# Substitutions in a minibinder against a Chloroflexota FMN-binding protein

The target was a pyridoxamine 5'-phosphate oxidase-related FMN-binding protein from Chloroflexota.

Target sequence: MRYEDQRALRTLIDHNHTAALGTVTADGAPFVSYVLYAVERRAGYDPTFLLLLSRLSAHTGHLLADPRLSLLITAVPTSVADPQALARVTIQGEAVPIAREAPEYPAAKACYLHQLPGQEHLFALPDFTLFRVQLYEARYIGGFGRAFTLDTAKLAAVLTMNIAGPA

Starting binder sequence: MVDFDDLSEVERQAVEMEEQSLAHPNPSLSKAETRELLRGHLGVTIEMGAKASGKDAAAASIDEVVDVVMRRQGLI

This is the structural model for those sequences.
Amino acid sequence: MRYEDQRALRTLIDHNHTAALGTVTADGAPFVSYVLYAVERRAGYDPTFLLLLSRLSAHTGHLLADPRLSLLITAVPTSVADPQALARVTIQGEAVPIAREAPEYPAAKACYLHQLPGQEHLFALPDFTLFRVQLYEARYIGGFGRAFTLDTAKLAAVLTMNIAGPA
Amino acid sequence: MVDFDDLSEVERQAVEMEEQSLAHPNPSLSKAETRELLRGHLGVTIEMGAKASGKDAAAASIDEVVDVVMRRQGLI
């Protein structure tokens, strides 16, 4: 995977903040919904995602019963672009709730709100759970002939690499 | 009966925002549980919208706004 591919994947993840979320229903069926996410980088840990989800939503119930998930993040389609050339990444992971009383909760909340400041009022609502998503594997499609499978270590390397300014 | 068009602009915006997060309602919640959570959500969102706009925006009670959401979602 060349630096240009790593930079493009990093930009796709860091600048989107929306994803299709795949969860498993109570009877084991696939379920897809739309979510916001933030990227969490903590010293000494692999990068994770953060989701802030209401108990009103079906996917919250799914994740509390079965933490397995997938995320699909895509570039914004345009009317003139080939739909099959659209840059995209599928990420497999598991959601772990962060308890409100946990010592890491204030930092995770601050990280989430730095990236999604319009969501601050939701933290006052008791039915919202902040989930940390552990990332296991990603499949990145950067365009025709540019497809990559990343394990946790390679994905972490992309998400923590030093990004030089545009050249 | 209060309909969506009877609401203030702030109240209508709050309903529309809540409906985006309710695209797939949690089937394990009762109607009473759903109503209680919606009261909290809409109360916070309307208060924020009124502050941001500088408008004192209560055209309906919070329970009437909750009823609008629940009817539009087919929950009542």
């Amino acid at each position: 995977m060349r630096y240009e591919d790593q930079r493009a994947l990093r930009t796709l993840i860091d600048h989107n903040h929306t994803a299709a979320l795949g969860t498993v229903t109570a009877d084991g069926a696939p379920f897809v919904s739309y979510v916001l996410y933030a990227v969490e980088r903590r010293a000494g840990y692999d990068p994770t995602f953060l989701l802030l989800l209401s108990r009103l939503s079906a996917h919250t119930g799914h994740l509390l019963a079965d933490p397995r998930l997938s995320l699909l993040i895509t570039a914004v389609p345009t009317s003139v672009a080939d739909p099959q050339a659209l840059a995209r990444v599928t990420i497999q992971g598991e959601a772990v709730p962060i308890a409100r009383e946990a010592p890491e909760y204030p930092a995770a909340k601050a990280c989430y709100l730095h990236q999604l400041p319009g969501q601050e009022h939701l933290f006052a609502l008791p039915d919202f759970t902040l989930f940390r998503v552990q990332l296991y594997e990603a499949r990145y499609i950067g365009g025709f002939g540019r497809a990559f499978t990343l394990d946790t270590a390679k994905l972490a390397a992309v998400l923590t690499m030093n990004i030089a300014g545009p050249a | 009966m209060v309909d969506f068009d009877d609401l203030s602009e702030v109240e209508r915006q709050a309903v529309e925002m809540e409906e985006q997060s309710l695209a797939h309602p949690n089937p394990s919640l009762s109607k009473a549980e759903t109503r209680e959570l919606l009261r909290g959500h809409l109360g916070v969102t309307i208060e924020m919208g009124a502050k941001a706009s500088g408008k004192d925006a209560a055209a309906a009670s919070i329970d009437e706004v909750v009823d609008v959401v629940m009817r539009r979602q087919g929950l009542i």

All structures and binding effects described here were predicted by computation, and none was measured.

## The binder's second helix and the preceding loop

The first design carried His41→Phe in the binder's second helix, where histidine had contacted target Leu56, Leu125 and Phe128 and hydrogen-bonded to target Asp127. Predicted affinity decreased. Phenylalanine lay against target Leu56, Pro126 and Asp127, but its ring offered the carboxylate no hydrogen-bond donor, a likely reason for the decline.

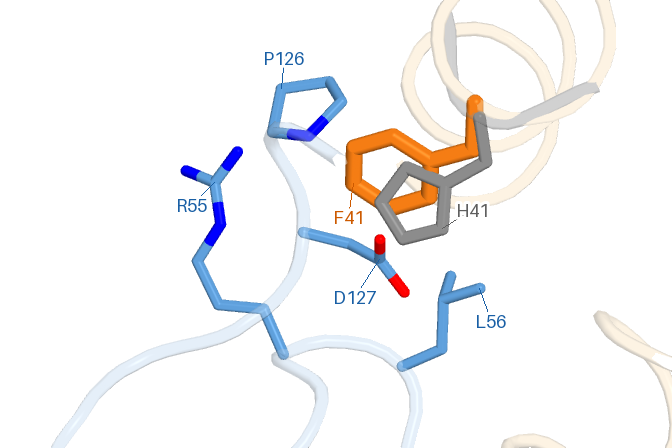
His41→Phe near target Leu56, Pro126 and Asp127, with the parent overlaid on the new pose (old side chain gray, new orange, target residues blue). Here and below, any dashes link polar atoms that lie close in one sampled model; the text goes by what most predictions agree on, which may be fewer bonds.

Asn26→Ile altered a binder loop residue that rested on target Leu56, Ser57 and Ala58 and hydrogen-bonded to the backbone of target Arg55 and Leu56. The predicted effect was strongly negative, and no reliable binding pose emerged. Isoleucine lacks the amide that bonded to target Arg55, which may have anchored the loop.

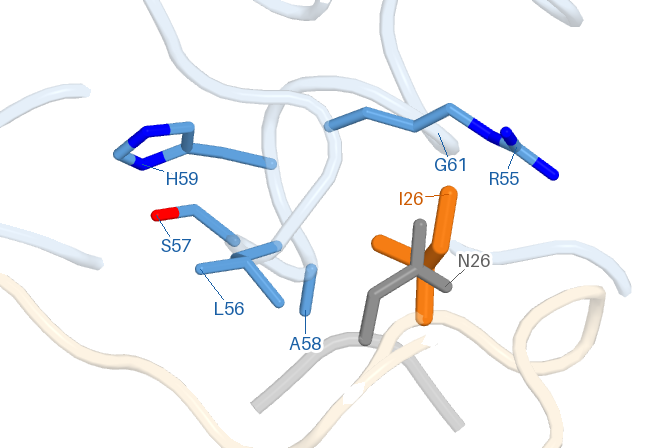
Asn26→Ile overlaid on the parent's pose, beside target Arg55 through Ala58.

In the same loop, Leu29→Arg replaced a side chain lying against target Arg55 and Leu56. This was computed to be highly unfavorable. The binder could not be placed with confidence, perhaps because a positive charge beside target Arg55 turned a nonpolar contact into a repulsion.

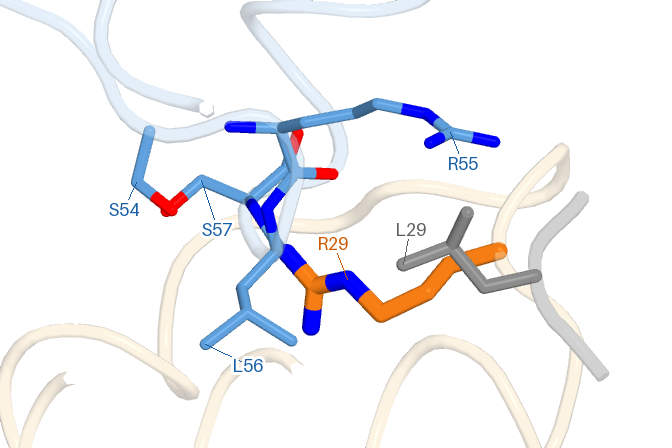
Leu29→Arg overlaid on the parent's pose, near target Arg55 and Leu56.

Ala23→Glu added a charge at a binder loop position with no persistent target contact. Predicted affinity increased, and this design became the parent. Glutamate also formed no lasting contact, while binder His24 lost its contact with target Ser33, so the contacts did not explain the gain.

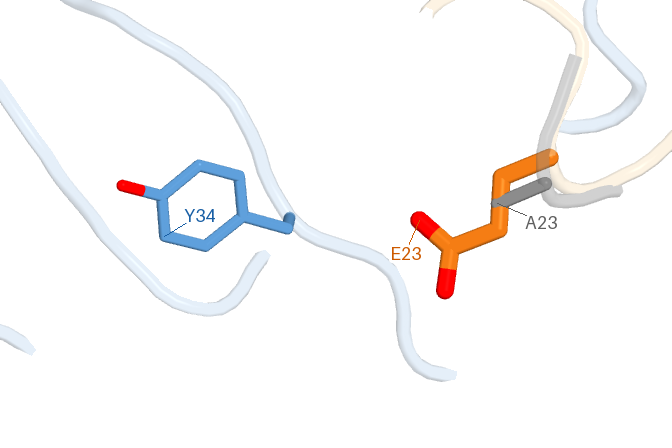
Ala23→Glu, shown with target Tyr34.

Asn26→His + Thr34→Val changed the loop asparagine bonded to the target backbone and a second-helix threonine touching target Leu56. The pair was predicted to destabilize the complex greatly. His26 kept the main-chain bond to target Leu56, which Val34 still touched, but the bond to target Arg55 and the asparagine's packing disappeared. Those losses probably mattered, although the substitutions were not separated.

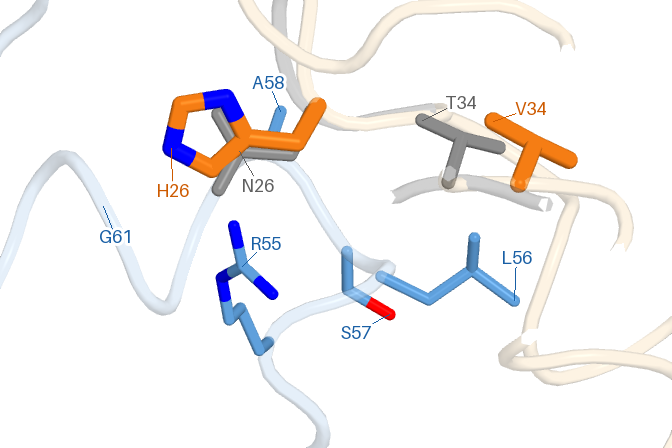
Asn26→His + Thr34→Val beside target Arg55 through Ala58.

His41→Phe + Met48→Val replaced the binder histidine bonded to target Asp127 and a methionine, farther along the helix, that leaned on target His121. The design was inferior to the parent by the score. Phe41 touched target Arg55, Leu56, Pro126 and Asp127 without the hydrogen bond, and the shorter Val48 made no consistent contact. Either loss could have contributed.

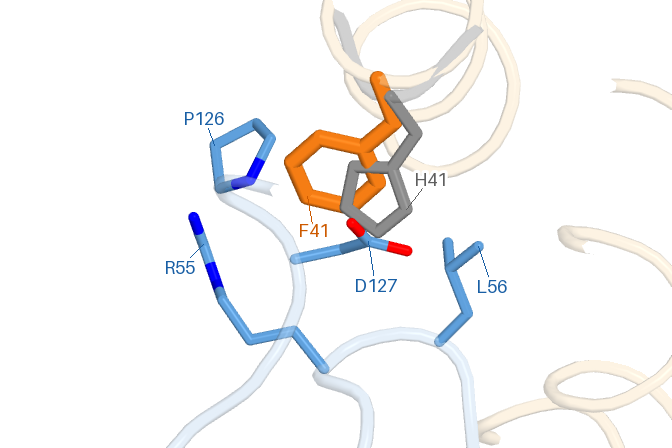
His41→Phe near target Arg55, Leu56, Pro126 and Asp127, with the parent overlaid on the new pose.

## The binder's helices and loop around target Leu56

Ser21→Phe + Leu22→Ala changed neighbors in the binder's first helix. Serine had made a backbone hydrogen bond to target Ser57, and leucine had contacted target Leu56. The predicted effect was positive, and both substitutions were carried forward. Phe21 kept the backbone bond and reached target Leu122 and Phe128, while Ala22 still touched target Leu56 and gained its own backbone bond to target Ser57. Covering nonpolar surface with an aromatic ring plausibly helped, though neither substitution was tested alone.

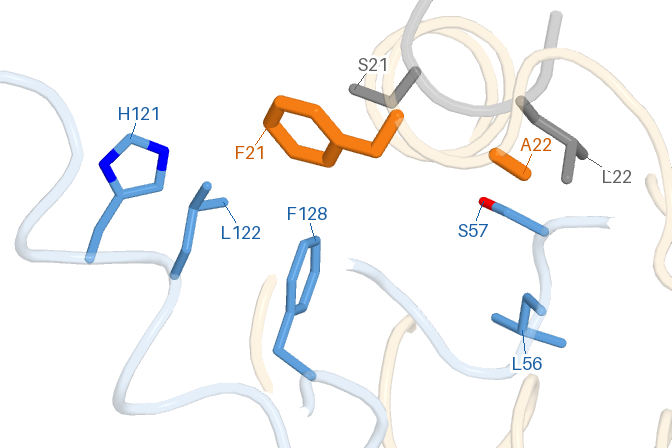
Ser21→Phe + Leu22→Ala with target Leu56, Ser57, Leu122 and Phe128.

Asn26→Tyr + Leu37→Tyr put aromatic rings in place of the backbone-binding asparagine and a second-helix leucine that contacted target Arg55, Leu56 and Asp127. Predicted affinity decreased sharply, and the model settled on no dependable pose. Loss of the asparagine amide was again a plausible cause, although crowding at binder position 37 could not be excluded.

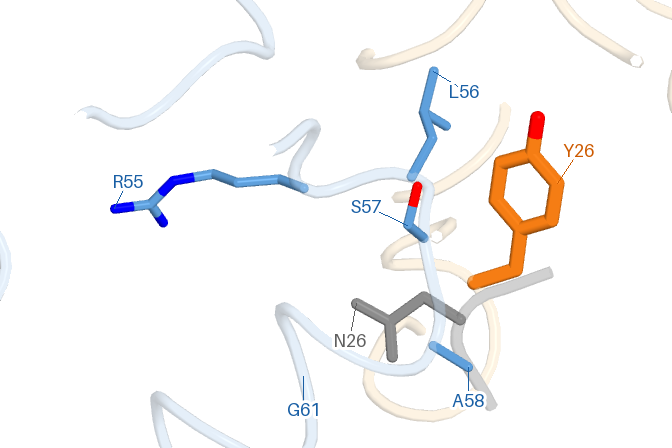
Asn26→Tyr overlaid on the parent's pose, beside target Arg55 through Ala58.

Gly49→Leu enlarged a second-helix residue that had no regular contact with the target. By the score, the design was far inferior. Leucine made no such contact either, but binder Phe21 exchanged its contact with target Leu122 and bond to target Ser57 for contacts with target Ser54 and Leu56. The added bulk may have disturbed the binder's own packing and shifted the interface indirectly.

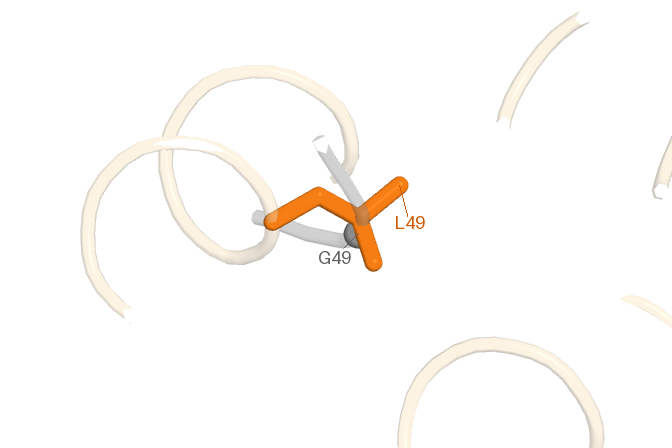
Gly49→Leu, with no target residue close enough to be drawn.

Leu37→Gly + Met48→Val shortened two binder side chains, the first touching target Arg55, Leu56 and Asp127 and the second target His121. The combination was computed to be unfavorable. Gly37 only grazed target Arg55 and Leu56, and Val48 had no stable partner. Reduced packing was the likely cost, and glycine may also have weakened the helix.

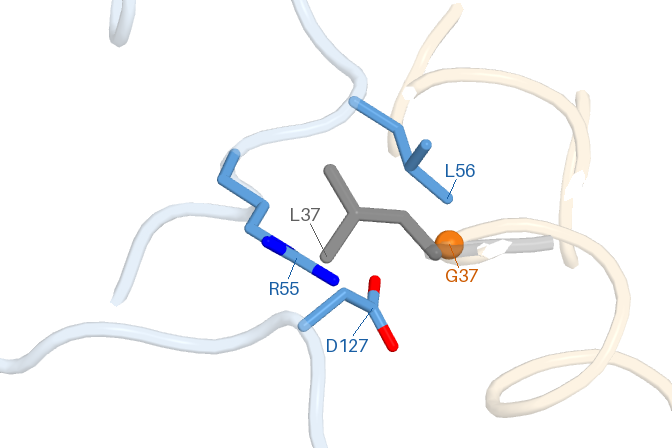
Leu37→Gly opposite target Arg55, Leu56 and Asp127.

## The binder's first helix and the edges of the interface

Met17→Glu altered a first-helix residue in marginal contact with target His121. Predicted affinity was essentially unchanged, and the parent was retained. Glutamate hydrogen-bonded to target His121, but binder Phe21 and Ala22 lost their backbone bonds to target Ser57, which may have offset the gain.

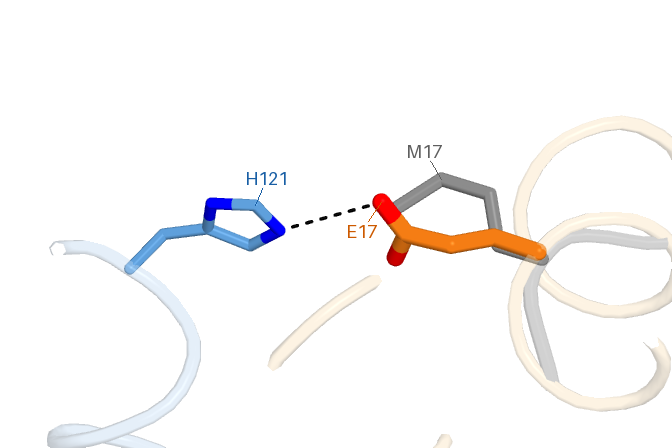
Met17→Glu beside target His121.

Ala22→Gln + Glu23→Met replaced the binder alanine that touched target Leu56 and bonded to target Ser57, along with a glutamate that only brushed target Ser33 and Tyr34. The pair had a negative predicted effect. Gln22 remained against target Leu56 without the backbone bond, and Met23 found no lasting contact. A polar amide may have suited the leucine surface poorly, and removing the previously favorable glutamate may have added to the cost.

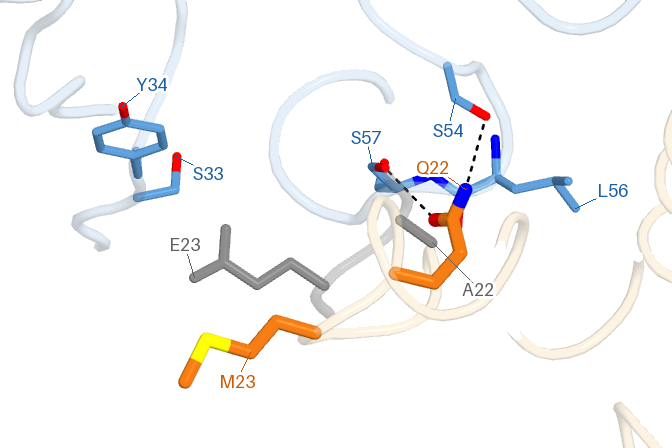
Ala22→Gln + Glu23→Met with target Ser33, Tyr34, Leu56 and Ser57.

Gln13→Glu introduced a charge at a first-helix position that did not steadily engage the target. The substitution was computed to be about neutral and was not kept. Glutamate likewise stayed out of contact, consistent with a position that contributed little to the interface.

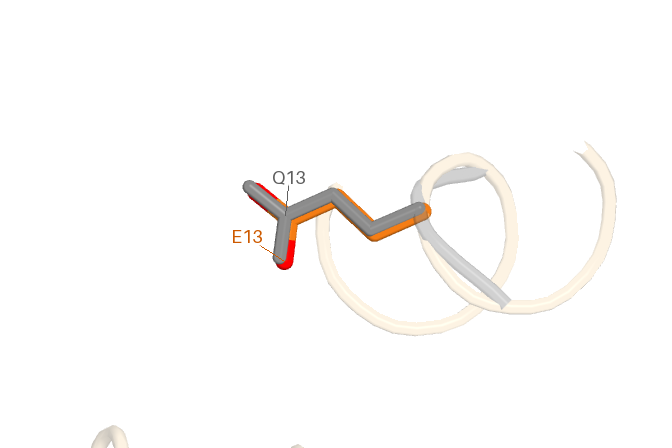
Gln13→Glu, with no target residue near enough to show.

In His24→Tyr + Gly40→Val, the binder's loop histidine had rested on target Phe31 and shared a main-chain hydrogen bond with target Ala58, while the helical glycine had scarcely reached target Pro126. The substitutions were predicted to destabilize the complex. Tyr24 preserved both interactions and Val40 settled against target Pro126, so the contacts left the decline unexplained.

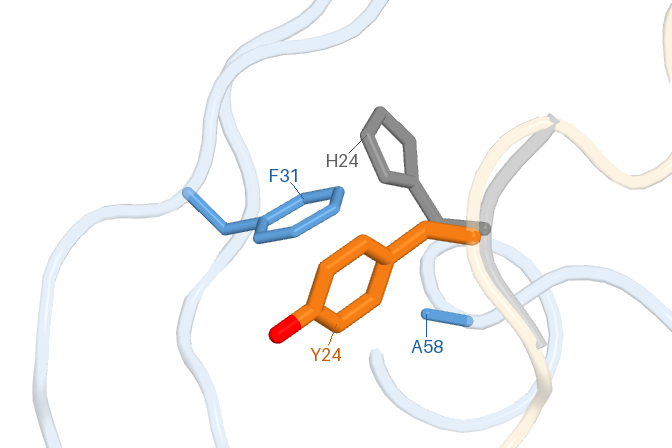
His24→Tyr with target Phe31 and Ala58.

## The binder's helical faces opposite target Leu56 and His121 to Phe128

Ala22→Trp + Met48→Lys changed the binder alanine next to target Leu56 and Ser57 and the methionine against target His121. A large decrease in predicted affinity followed. Trp22 touched target Leu56 but lacked the backbone bond to target Ser57, Lys48 hardly reached target His121, and binder Pro27 lost contact with target Ala58. The bulky indole may have displaced the adjoining loop, though its effect could not be separated from that of the lysine.

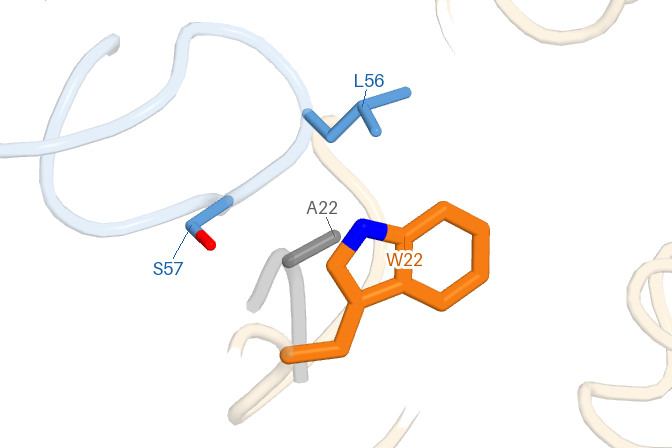
Ala22→Trp beside target Leu56 and Ser57.

His41→Tyr + Glu47→Asp replaced the binder histidine that contacted target Leu56 and bonded to target Asp127, plus a glutamate with no persistent target contact. The result was computed to be strongly unfavorable. Tyr41 lay against target Leu125 and Asp127 but lost both the hydrogen bond and the contact with target Leu56, while Asp47 remained unengaged. Tyrosine can donate a hydrogen bond, but its hydroxyl probably projected too far to stand in for the imidazole.

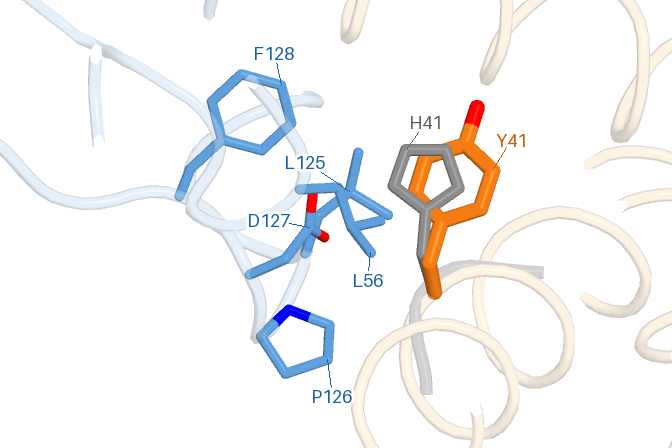
His41→Tyr among target Leu56, Leu125, Asp127 and Phe128.

Leu37→Glu + Thr45→Trp altered the second helix where leucine met target Arg55, Leu56 and Asp127 and threonine met target Leu125. This design proved inferior by the score. Glu37 formed a salt bridge with target Arg55 but also sat near the negative charge of target Asp127, and Trp45 reached target Leu122 and Leu125. Repulsion, together with loss of the backbone bond from binder Ala22 to target Ser57, may have outweighed the new contacts.

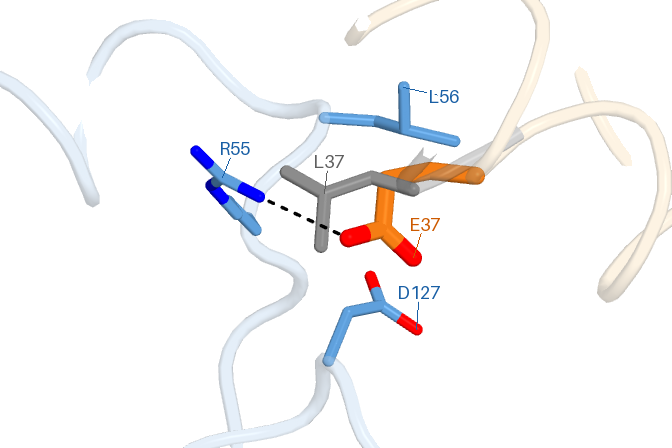
Leu37→Glu near target Arg55, Leu56 and Asp127.

Ala22→Leu + Asp56→Pro restored the original leucine where alanine had touched target Leu56 and bonded to target Ser57, and replaced a binder loop aspartate that had no lasting target contact. The pair was predicted to stabilize the complex and was kept. Leu22 contacted target Leu56 without the backbone bond, binder Phe21 gained contacts with target Ser54 and Leu56, and binder Pro56 stayed off the interface. Fuller nonpolar coverage of target Leu56 or a stiffer binder loop could have been responsible.

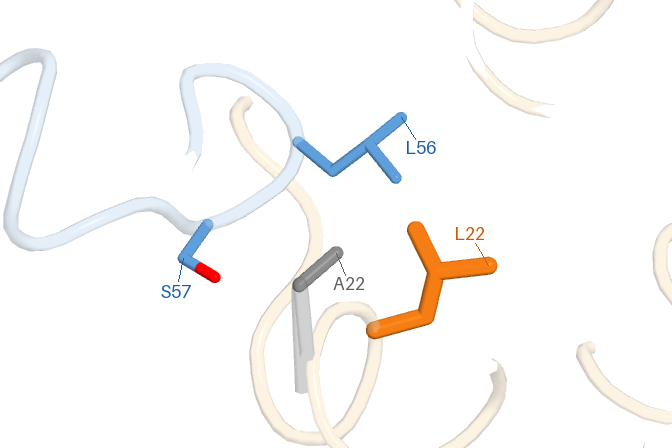
Ala22→Leu beside target Leu56 and Ser57.

## The interface as a whole

The best design combined Ser21→Phe + Ala23→Glu + Asp56→Pro. It was far superior to the starting binder by the score, and its interface was predicted with confidence.

Final binder sequence: MVDFDDLSEVERQAVEMEEQFLEHPNPSLSKAETRELLRGHLGVTIEMGAKASGKPAAAASIDEVVDVVMRRQGLI

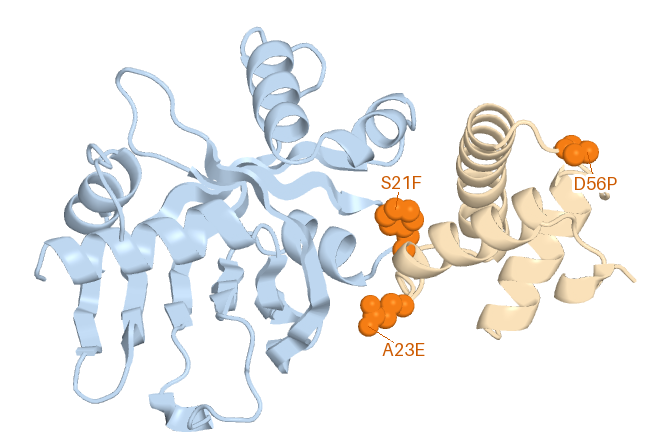
The final complex, with the target pale blue, the binder pale orange and side chains differing from the start as orange spheres.

The predictions favored a binder that surrounded target Leu56 with nonpolar side chains: leucines at binder positions 22, 29, 37 and 38, and a phenylalanine at 21 that also reached target Leu122 and Phe128. Binder Val44 and Met48 extended this surface to target His121. Precisely placed hydrogen bonds complemented the packing, with asparagine preferred at binder position 26 for the backbone of target Arg55, and histidine at 41 for target Asp127. Main-chain bonds from binder residues 21, 24 and 26 held target Leu56 through Ala58, and glutamate was favored at binder position 23 for no evident contact-based reason.

The predictions argued against replacing binder Asn26 or His41, placing arginine at position 29, or enlarging Gly49 to leucine. On the weaker evidence of paired substitutions, they also disfavored glutamine or tryptophan at binder position 22, glycine, glutamate or tyrosine at 37, and valine or lysine at 48. An added hydrogen bond or salt bridge did not by itself ensure higher predicted affinity.